# Designing a minibinder for a Margulisiibacteriota transcriptional repressor

The target is a transcriptional repressor from unclassified Candidatus Margulisiibacteriota, possibly a single domain of it.

Target sequence: MEIRESIIRSLKQHSLKVTPQRIAIMEYLSGTKAHPTAENIRAALEKTFPSLSFATIYNTLEMLVETKLVSRLKISEESRINYDFFTDPHHHFYCRICGKVLDVHISCDVARKREVDGHCIEEVHGYFKGVCSQCR

Starting minibinder: QTAQDKIEDALEEASQEFFAQLERAKPALEEREKKGLEPVLEVTVEGFTFTIRGKTMEQFEYNFPEAKAEFYRAYKRKLRAAQ

Predicted complex (target, then binder):
Amino acid sequence: MEIRESIIRSLKQHSLKVTPQRIAIMEYLSGTKAHPTAENIRAALEKTFPSLSFATIYNTLEMLVETKLVSRLKISEESRINYDFFTDPHHHFYCRICGKVLDVHISCDVARKREVDGHCIEEVHGYFKGVCSQCR
Amino acid sequence: QTAQDKIEDALEEASQEFFAQLERAKPALEEREKKGLEPVLEVTVEGFTFTIRGKTMEQFEYNFPEAKAEFYRAYKRKLRAAQ
Repeated sequence: MEIRESIIRSLKQHSLKVTPQRIAIMEYLSGTKAHPTAENIRAALEKTFPSLSFATIYNTLEMLVETKLVSRLKISEESRINYDFFTDPHHHFYCRICGKVLDVHISCDVARKREVDGHCIEEVHGYFKGVCSQCR
Repeated sequence: QTAQDKIEDALEEASQEFFAQLERAKPALEEREKKGLEPVLEVTVEGFTFTIRGKTMEQFEYNFPEAKAEFYRAYKRKLRAAQ
């Protein structure tokens, strides 16, 4: 199944309008692990959608976060807000040199079970800060 | 057009106005920065008022999307309650 068809189905399942702008934003998010900011999304889509406004981008992102199709990442007070299409619980690493937010793979039984001490885990906000392998 | 579609249309329109107020305020924000003053902006849309500020322009830019998100959620609740 093409990613575009899956995106359209997801929007319809949440009773959300299907627009070319929404599809383009979701396609971009689905094709990257760079955890883009709203500024990154606008820059990436500027040639295809030169009139795409930040208002439309942020409204779309808020809708996607509310419906749990995208995660909003706020790693540090000094970092911009990053967005992650891959919403399964996992951990992130913030590099203070390049500013990138990277996925890290940590084996943790509690996070894997989505439960701790009988409580249901809906979100995990664990992250690491330091210097990434590229900036070392 | 469904009730959900009307809510989405209203949210989109209000979001555009929220950002339009930022665009109109940019010269004043830049002038405050030149004077070494903290950036501050008051945004009123659909009866909701937010004062966005930061210690620096960078912090202001981080805080503005948070205010927009709070507005989105508050206005959406108002629209749903009016159904």

All structures and outcomes here are computed predictions, untested in the laboratory.

## Design 1

What follows from swapping E to H at position 8 and R to Q at position 73? The binder's E8 touches target L16, hydrogen-bonds to K17's backbone and forms a salt bridge with R22; its R73 lies near the like-charged target R72.

This design ranks worse than the start, with no reliable placement. Losing the salt bridge may outweigh any relief from repulsion.

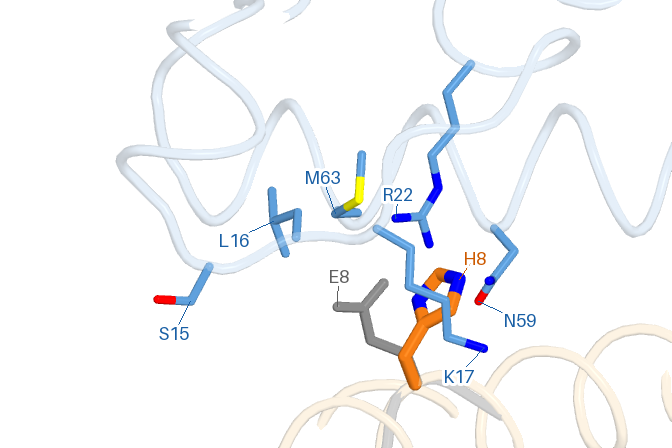
E to H at position 8 on the earlier pose, near target L16, K17 and R22, with the old side chain gray, the new orange and target residues blue. Only one of the repeated predictions is pictured each time, with dashes for its possible hydrogen bonds; the text goes by what most predictions agree on, which may be fewer bonds.

## Design 2

The starting binder's F19 rests against target F54, A55 and Y58, and its E61 pairs with target R80. How do F to E at position 19 and E to S at position 61 fare?

Predicted affinity falls, and the binding arrangement becomes uncertain. A charge probably suits this largely nonpolar patch poorly.

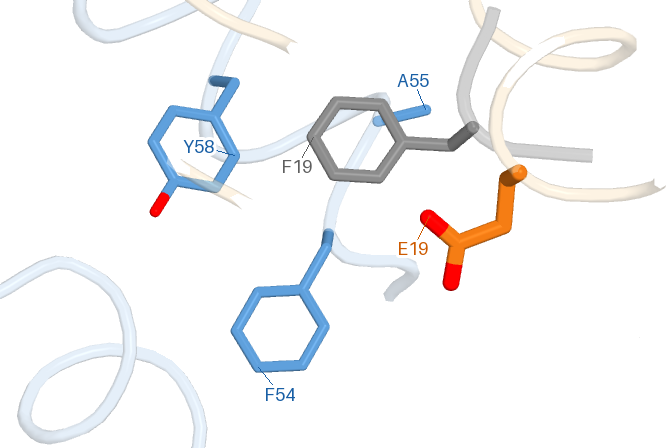
F to E at position 19, beside target F54, A55 and Y58.

## Design 3

On the second helix, binder A69 touches target E62 and binder K76 forms a salt bridge with target E66. What about A to V at position 69 with K to E at position 76?

The pair is predicted to be damaging, leaving no dependable pose. Charge reversal could repel target E66, and branched valine may fit the helix poorly.

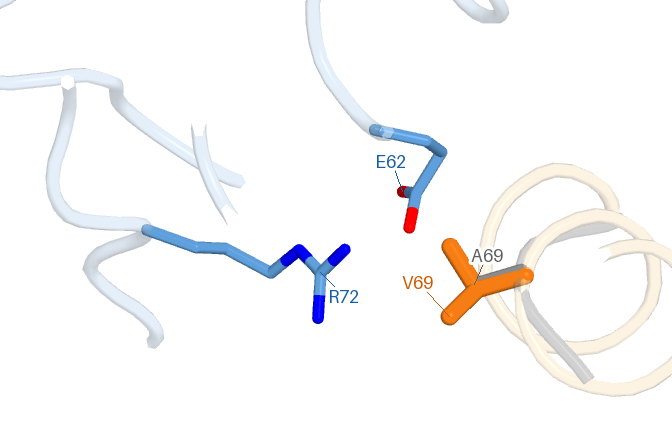
A to V at position 69 on the earlier pose, near target E62 and R72.

## Design 4

What do F to M at position 19 and Y to L at position 72 do? Binder F19 covers target F54, A55 and Y58, while binder Y72 lies against target N59, E62 and M63.

A weaker binder is expected, and its placement is unclear. Both replacements are hydrophobic, suggesting that at least one site also needs a broad ring.

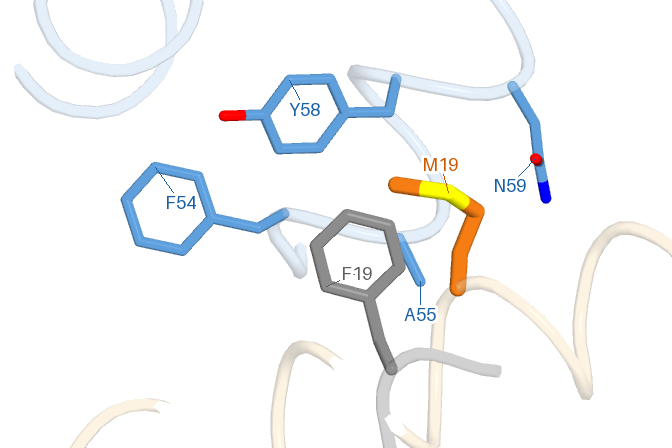
F to M at position 19, with target F54, A55, Y58 and N59.

## Design 5

Binder D9 pairs with target K17, and binder A69 meets target E62. How does the start respond to D to V at position 9 and A to L at position 69?

The result ranks worse and cannot be positioned with confidence. Valine cannot form the salt bridge, and leucine may crowd target E62.

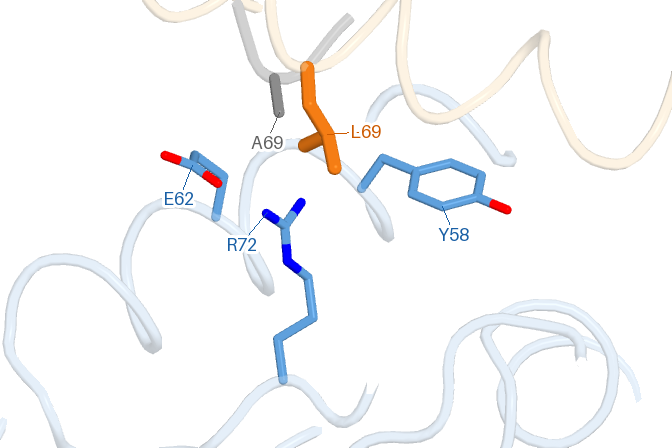
A to L at position 69, near target Y58, E62 and R72.

## Design 6

The binder's loop residue E38 makes no lasting target contact, while its P65, in the second helix, touches target Y58. What comes of E to P at position 38 and P to A at position 65?

Predicted affinity rises, and both swaps are carried forward. A65 still touches target Y58, binder Q16 gains a hydrogen bond to target S53, and binder E66 pairs with target R72. P38 stays off the interface. Removing a proline may regularize the helix while adding one stiffens the loop; their contributions cannot be separated.

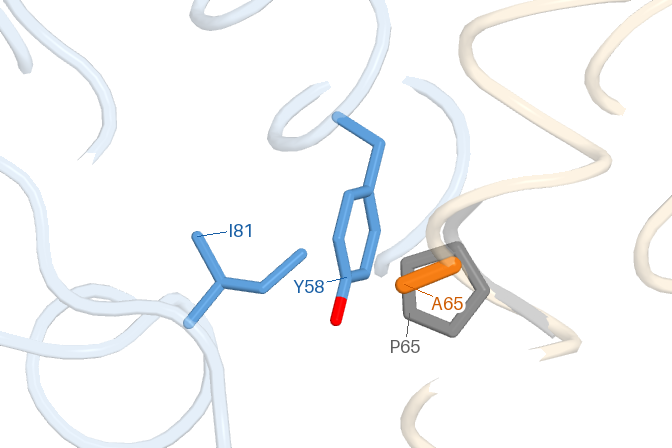
P to A at position 65, beside target Y58 and I81.

## Design 7

In design 6, binder E61 pairs with target R80 and binder K68 hydrogen-bonds to target N59. What happens with E to I at position 61 and K to F at position 68?

This ranks far better and becomes the best design so far. F68 spreads across target Y58, N59 and E62, whereas I61 only grazes target E39. The ring's burial plausibly drives the gain, though it is not tested alone. The improvement comes despite binder E12 and Y72 losing contacts with target N59, and binder Y62 with target S76.

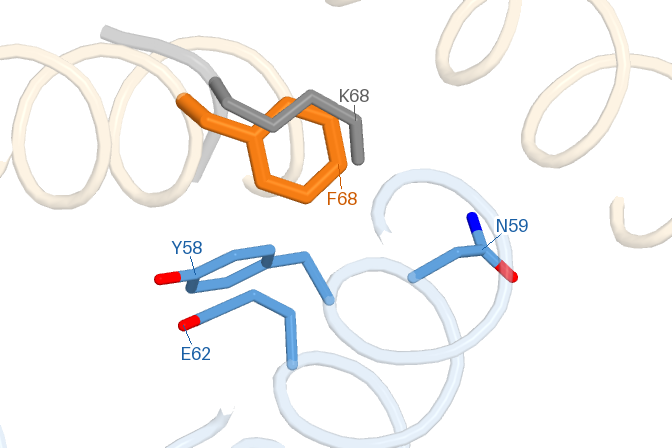
K to F at position 68, with target Y58, N59 and E62.

## Design 8

Binder E12 and S15 hydrogen-bond to target T56 and N59, respectively. How do E to M at position 12 and S to F at position 15 change design 7?

Predicted affinity drops sharply, and no convincing pose emerges. Neither replacement can reproduce those hydrogen bonds, and phenylalanine may overfill serine's space.

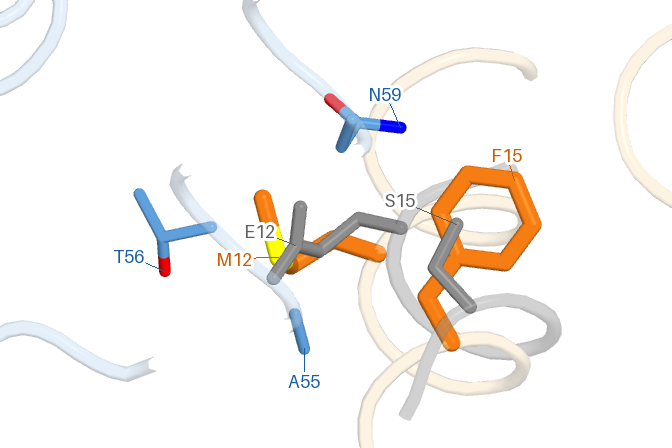
S to F at position 15 and E to M at position 12, near target A55, T56 and N59.

## Design 9

What about E to L at position 12 with F to R at position 19? The first replaces the binder's hydrogen bond to target T56, the second its ring against target F54, A55 and Y58.

The design ranks far worse, with its placement unresolved. A nonpolar group at a polar site and a charge at a nonpolar one are both likely mismatches.

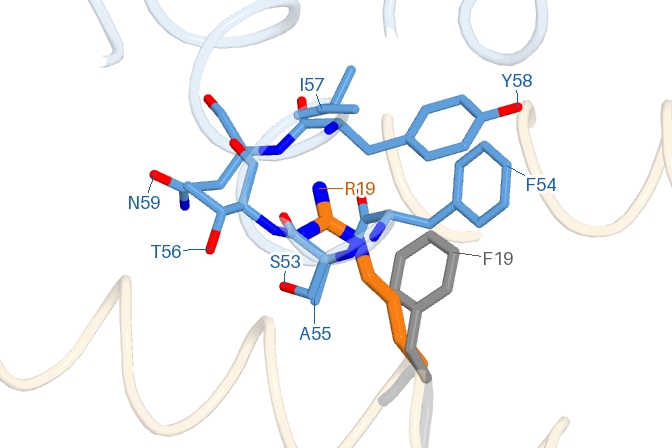
F to R at position 19 on the earlier pose, near target F54, A55 and Y58.

## Design 10

Binder Q4 brushes target S15 and L16, and binder Y72 leans on target E62 and M63. What is the effect of Q to N at position 4 and Y to G at position 72?

A much weaker binder is expected. Binder N4 hydrogen-bonds to the backbone of target S15 and binder E12 to target N59, but G72 makes no steady contact. Binder L11 and S15 lose contacts with target N59, and F68 with target E62. Removing the ring probably loosens neighboring packing, and glycine may destabilize the helix.

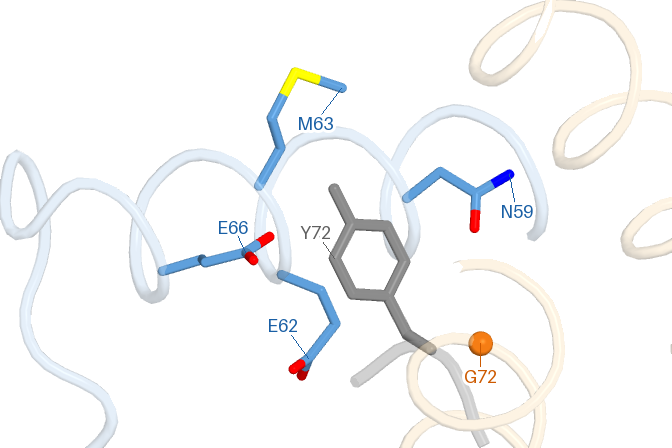
Y to G at position 72, near target N59, E62, M63 and E66.

## Design 11

Binder Y62 touches target loop residues E78 and S79, while binder F68 spans target Y58, N59 and E62. How do Y to H at position 62 and F to L at position 68 compare?

They are predicted to be very damaging. H62 hydrogen-bonds to the backbone of target S79 and touches I81, and binder E58 and Y72 gain contacts with target R80 and N59, respectively. L68, however, reaches only target Y58, so reduced coverage may explain the decline.

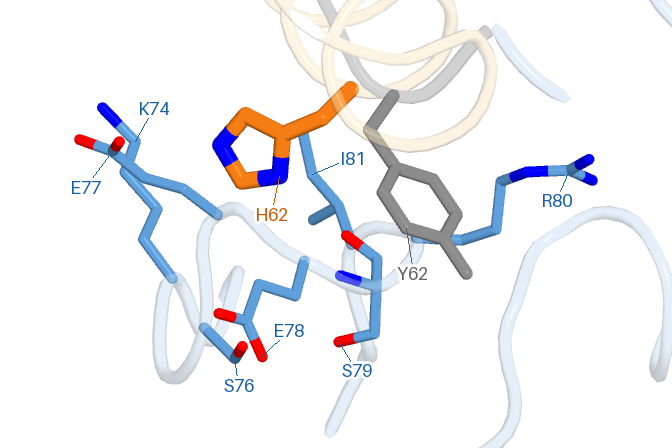
Y to H at position 62, beside target E78, S79 and I81.

## Design 12

Binder N63 has no consistent partner, and binder A65 touches target Y58. What results from N to R at position 63 and A to W at position 65?

This ranks worse than design 7. R63 forms a salt bridge with target E77, W65 still meets target Y58, and binder Y62 reaches target S76. Binder A69 loses target E62, however, suggesting that tryptophan wedges the helix away.

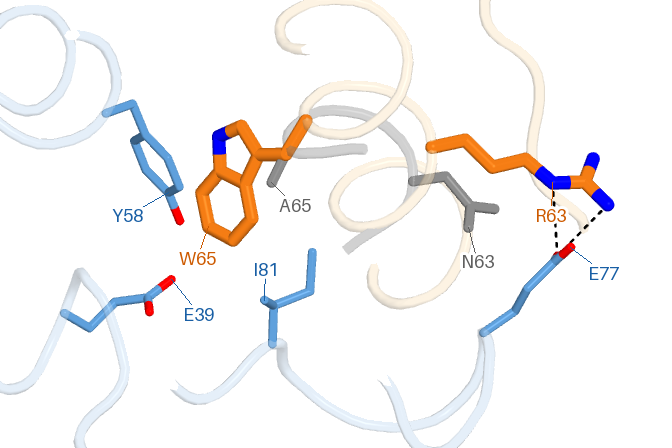
A to W at position 65 and N to R at position 63, with target Y58, E77 and I81.

## Design 13

Binder F19 contacts target F54, A55 and Y58, and binder A65 shares that Y58. What do F to Y at position 19 and A to Y at position 65 bring?

Predicted affinity falls steeply. Y19 retains only target A55; Y65 touches target Y58, but binder A69 again loses target E62. The added hydroxyl at 19, the bulk at 65, or both may disturb a close fit.

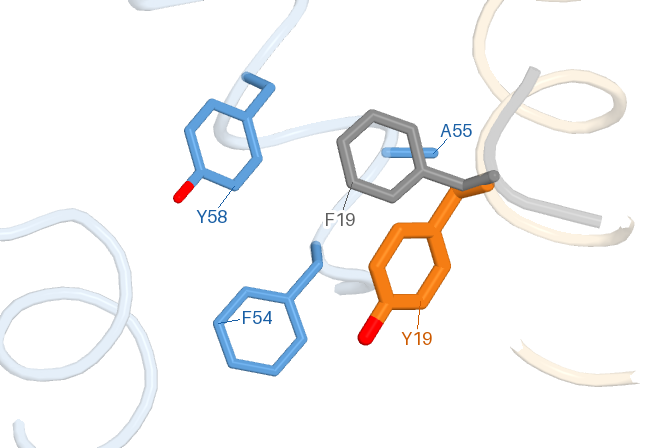
F to Y at position 19, beside target F54, A55 and Y58.

## Design 14

Binder D9 pairs with target K17, and binder E12 hydrogen-bonds to target T56. What follows from D to H at position 9 and E to H at position 12?

The design ranks far worse. H9 has no stable partner, H12 merely skims target N59, and binder E8 stops packing against target K17. Histidine is polar but apparently lacks the charge or geometry these sites favor.

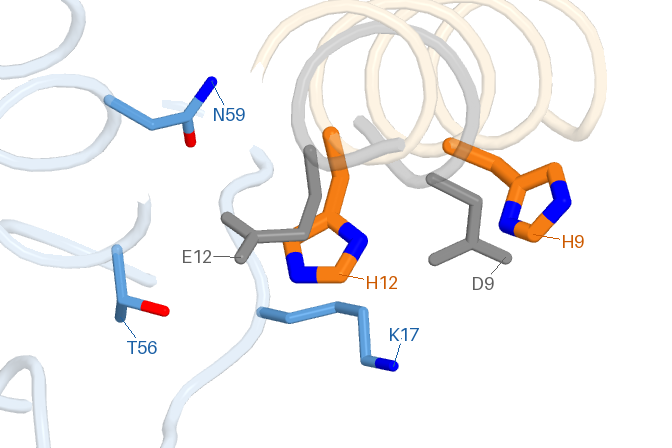
E to H at position 12 and D to H at position 9, near target K17, T56 and N59.

## Design 15

Binder Q16 hydrogen-bonds to target S53 and T56 and touches A55; binder F68 covers target Y58, N59 and E62. How do Q to L at position 16 and F to L at position 68 fare?

Binding is expected to be far weaker, and the pose is uncertain. Leucine cannot make glutamine's hydrogen bonds, but L68 also features in design 11's decline, so either swap could be responsible.

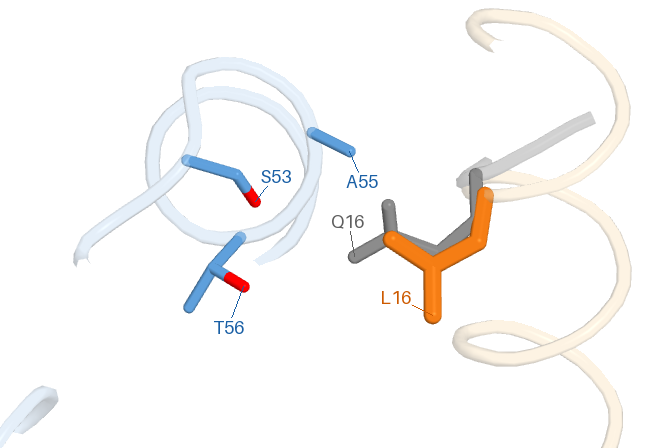
Q to L at position 16, with target S53, A55 and T56.

## Design 16

Binder E30, in the first helix, has no steady target contact, and binder E58, in the second, just reaches target R80. What happens with E to L at position 30 and E to P at position 58?

The pair is predicted to be advantageous, replacing design 7 as the best design so far. L30 remains off the interface and P58 only brushes target E78. The contacts do not explain the gain, which might come from the binder's own fold.

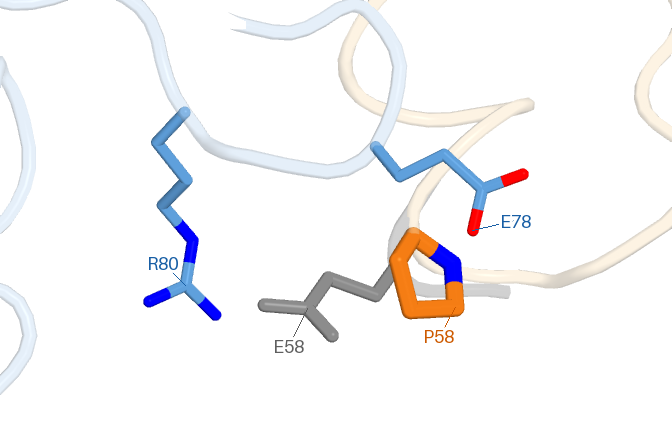
E to P at position 58, near target E78 and R80.

## Design 17

In design 16, binder E12 hydrogen-bonds to target T56 and N59, and binder E66 pairs with target K74. What about E to S at position 12 and E to W at position 66?

Predicted affinity falls. W66 lies against target R72, K74 and I81, and binder Y62 gains target S79 and R80. But S12 scarcely reaches target N59, binder Q16 loses target S53 and A55, and binder A69 loses target E62. The new packing seemingly cannot offset these losses.

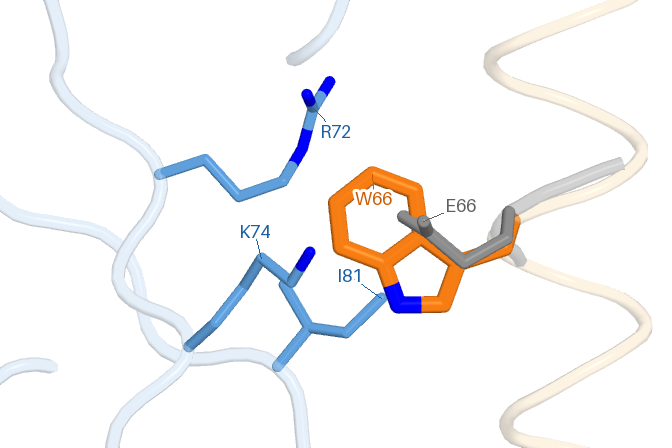
E to W at position 66, with target R72, K74 and I81.

## Design 18

Binder D9 forms a salt bridge with target K17, and binder A65 touches target Y58. What do D to E at position 9 and A to R at position 65 do?

This ranks far worse than design 16. E9 keeps the salt bridge, while R65 pairs with target E39 and hydrogen-bonds to Y58. Binder Y62 trades target E77 for S79, and binder A69 loses target E62, as with both rings at 65. Bulk there probably costs more than the added bonds return.

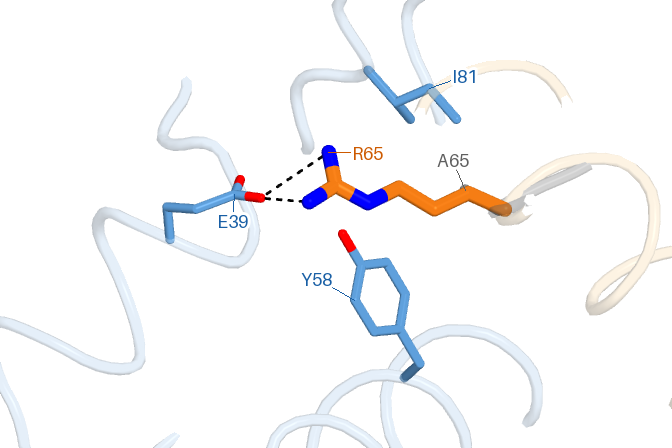
A to R at position 65, near target E39, Y58 and I81.

## Design 19

Binder E8 engages target L16, K17 and R22, and binder D9 pairs with that K17. What comes of E to N at position 8 and D to P at position 9?

The swaps are predicted to be severely damaging, with no trustworthy placement. Both negative charges facing this basic patch disappear, and proline may distort the first helix.

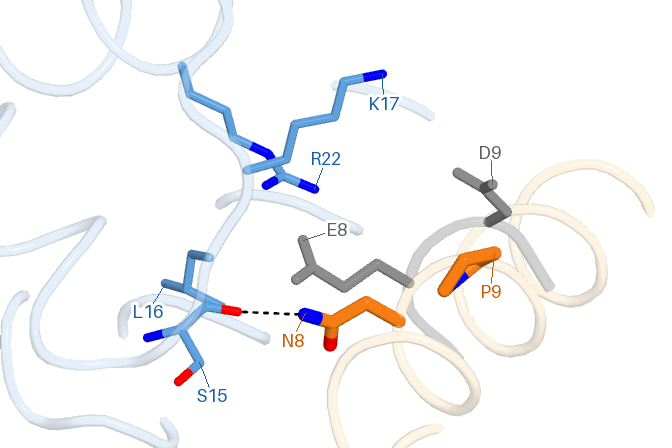
E to N at position 8 and D to P at position 9, near target L16, K17 and R22.

## What this target wants from a binder

Design 16 is the overall best. It ranks far better than the start, has a confidently predicted interface, and carries the swaps from designs 6, 7 and 16.

Final sequence: QTAQDKIEDALEEASQEFFAQLERAKPALLEREKKGLPPVLEVTVEGFTFTIRGKTMPQFIYNFAEAFAEFYRAYKRKLRAAQ

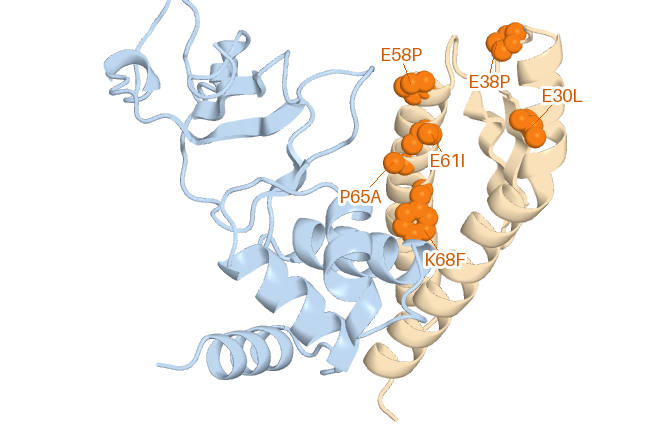
The final complex, with the target pale blue, the binder pale orange and side chains that differ from the start as orange spheres.

Because swaps come in pairs, preferences at individual positions are inferences. On the binder's first helix, the predictions favor acids at 8 and 9 facing target R22 and K17, and hydrogen-bonding E12, S15 and Q16 facing target S53, T56 and N59. Phenylalanine at 19 suits target F54, A55 and Y58.

On the second helix, they favor phenylalanine at 68 and tyrosine at 72 across target Y58, N59, E62 and M63, with small alanines at 65 and 69. Around this core, binder Y62 meets target E77 and I81, binder E66 pairs with target K74, and binder K76 with target E66.

The predictions argue against enlarging binder positions 65 or 69, replacing the rings at 19, 68 or 72, and removing the first helix's charged or hydrogen-bonding contacts. An extra salt bridge appears to be a poor trade when it disturbs the fit of the helices.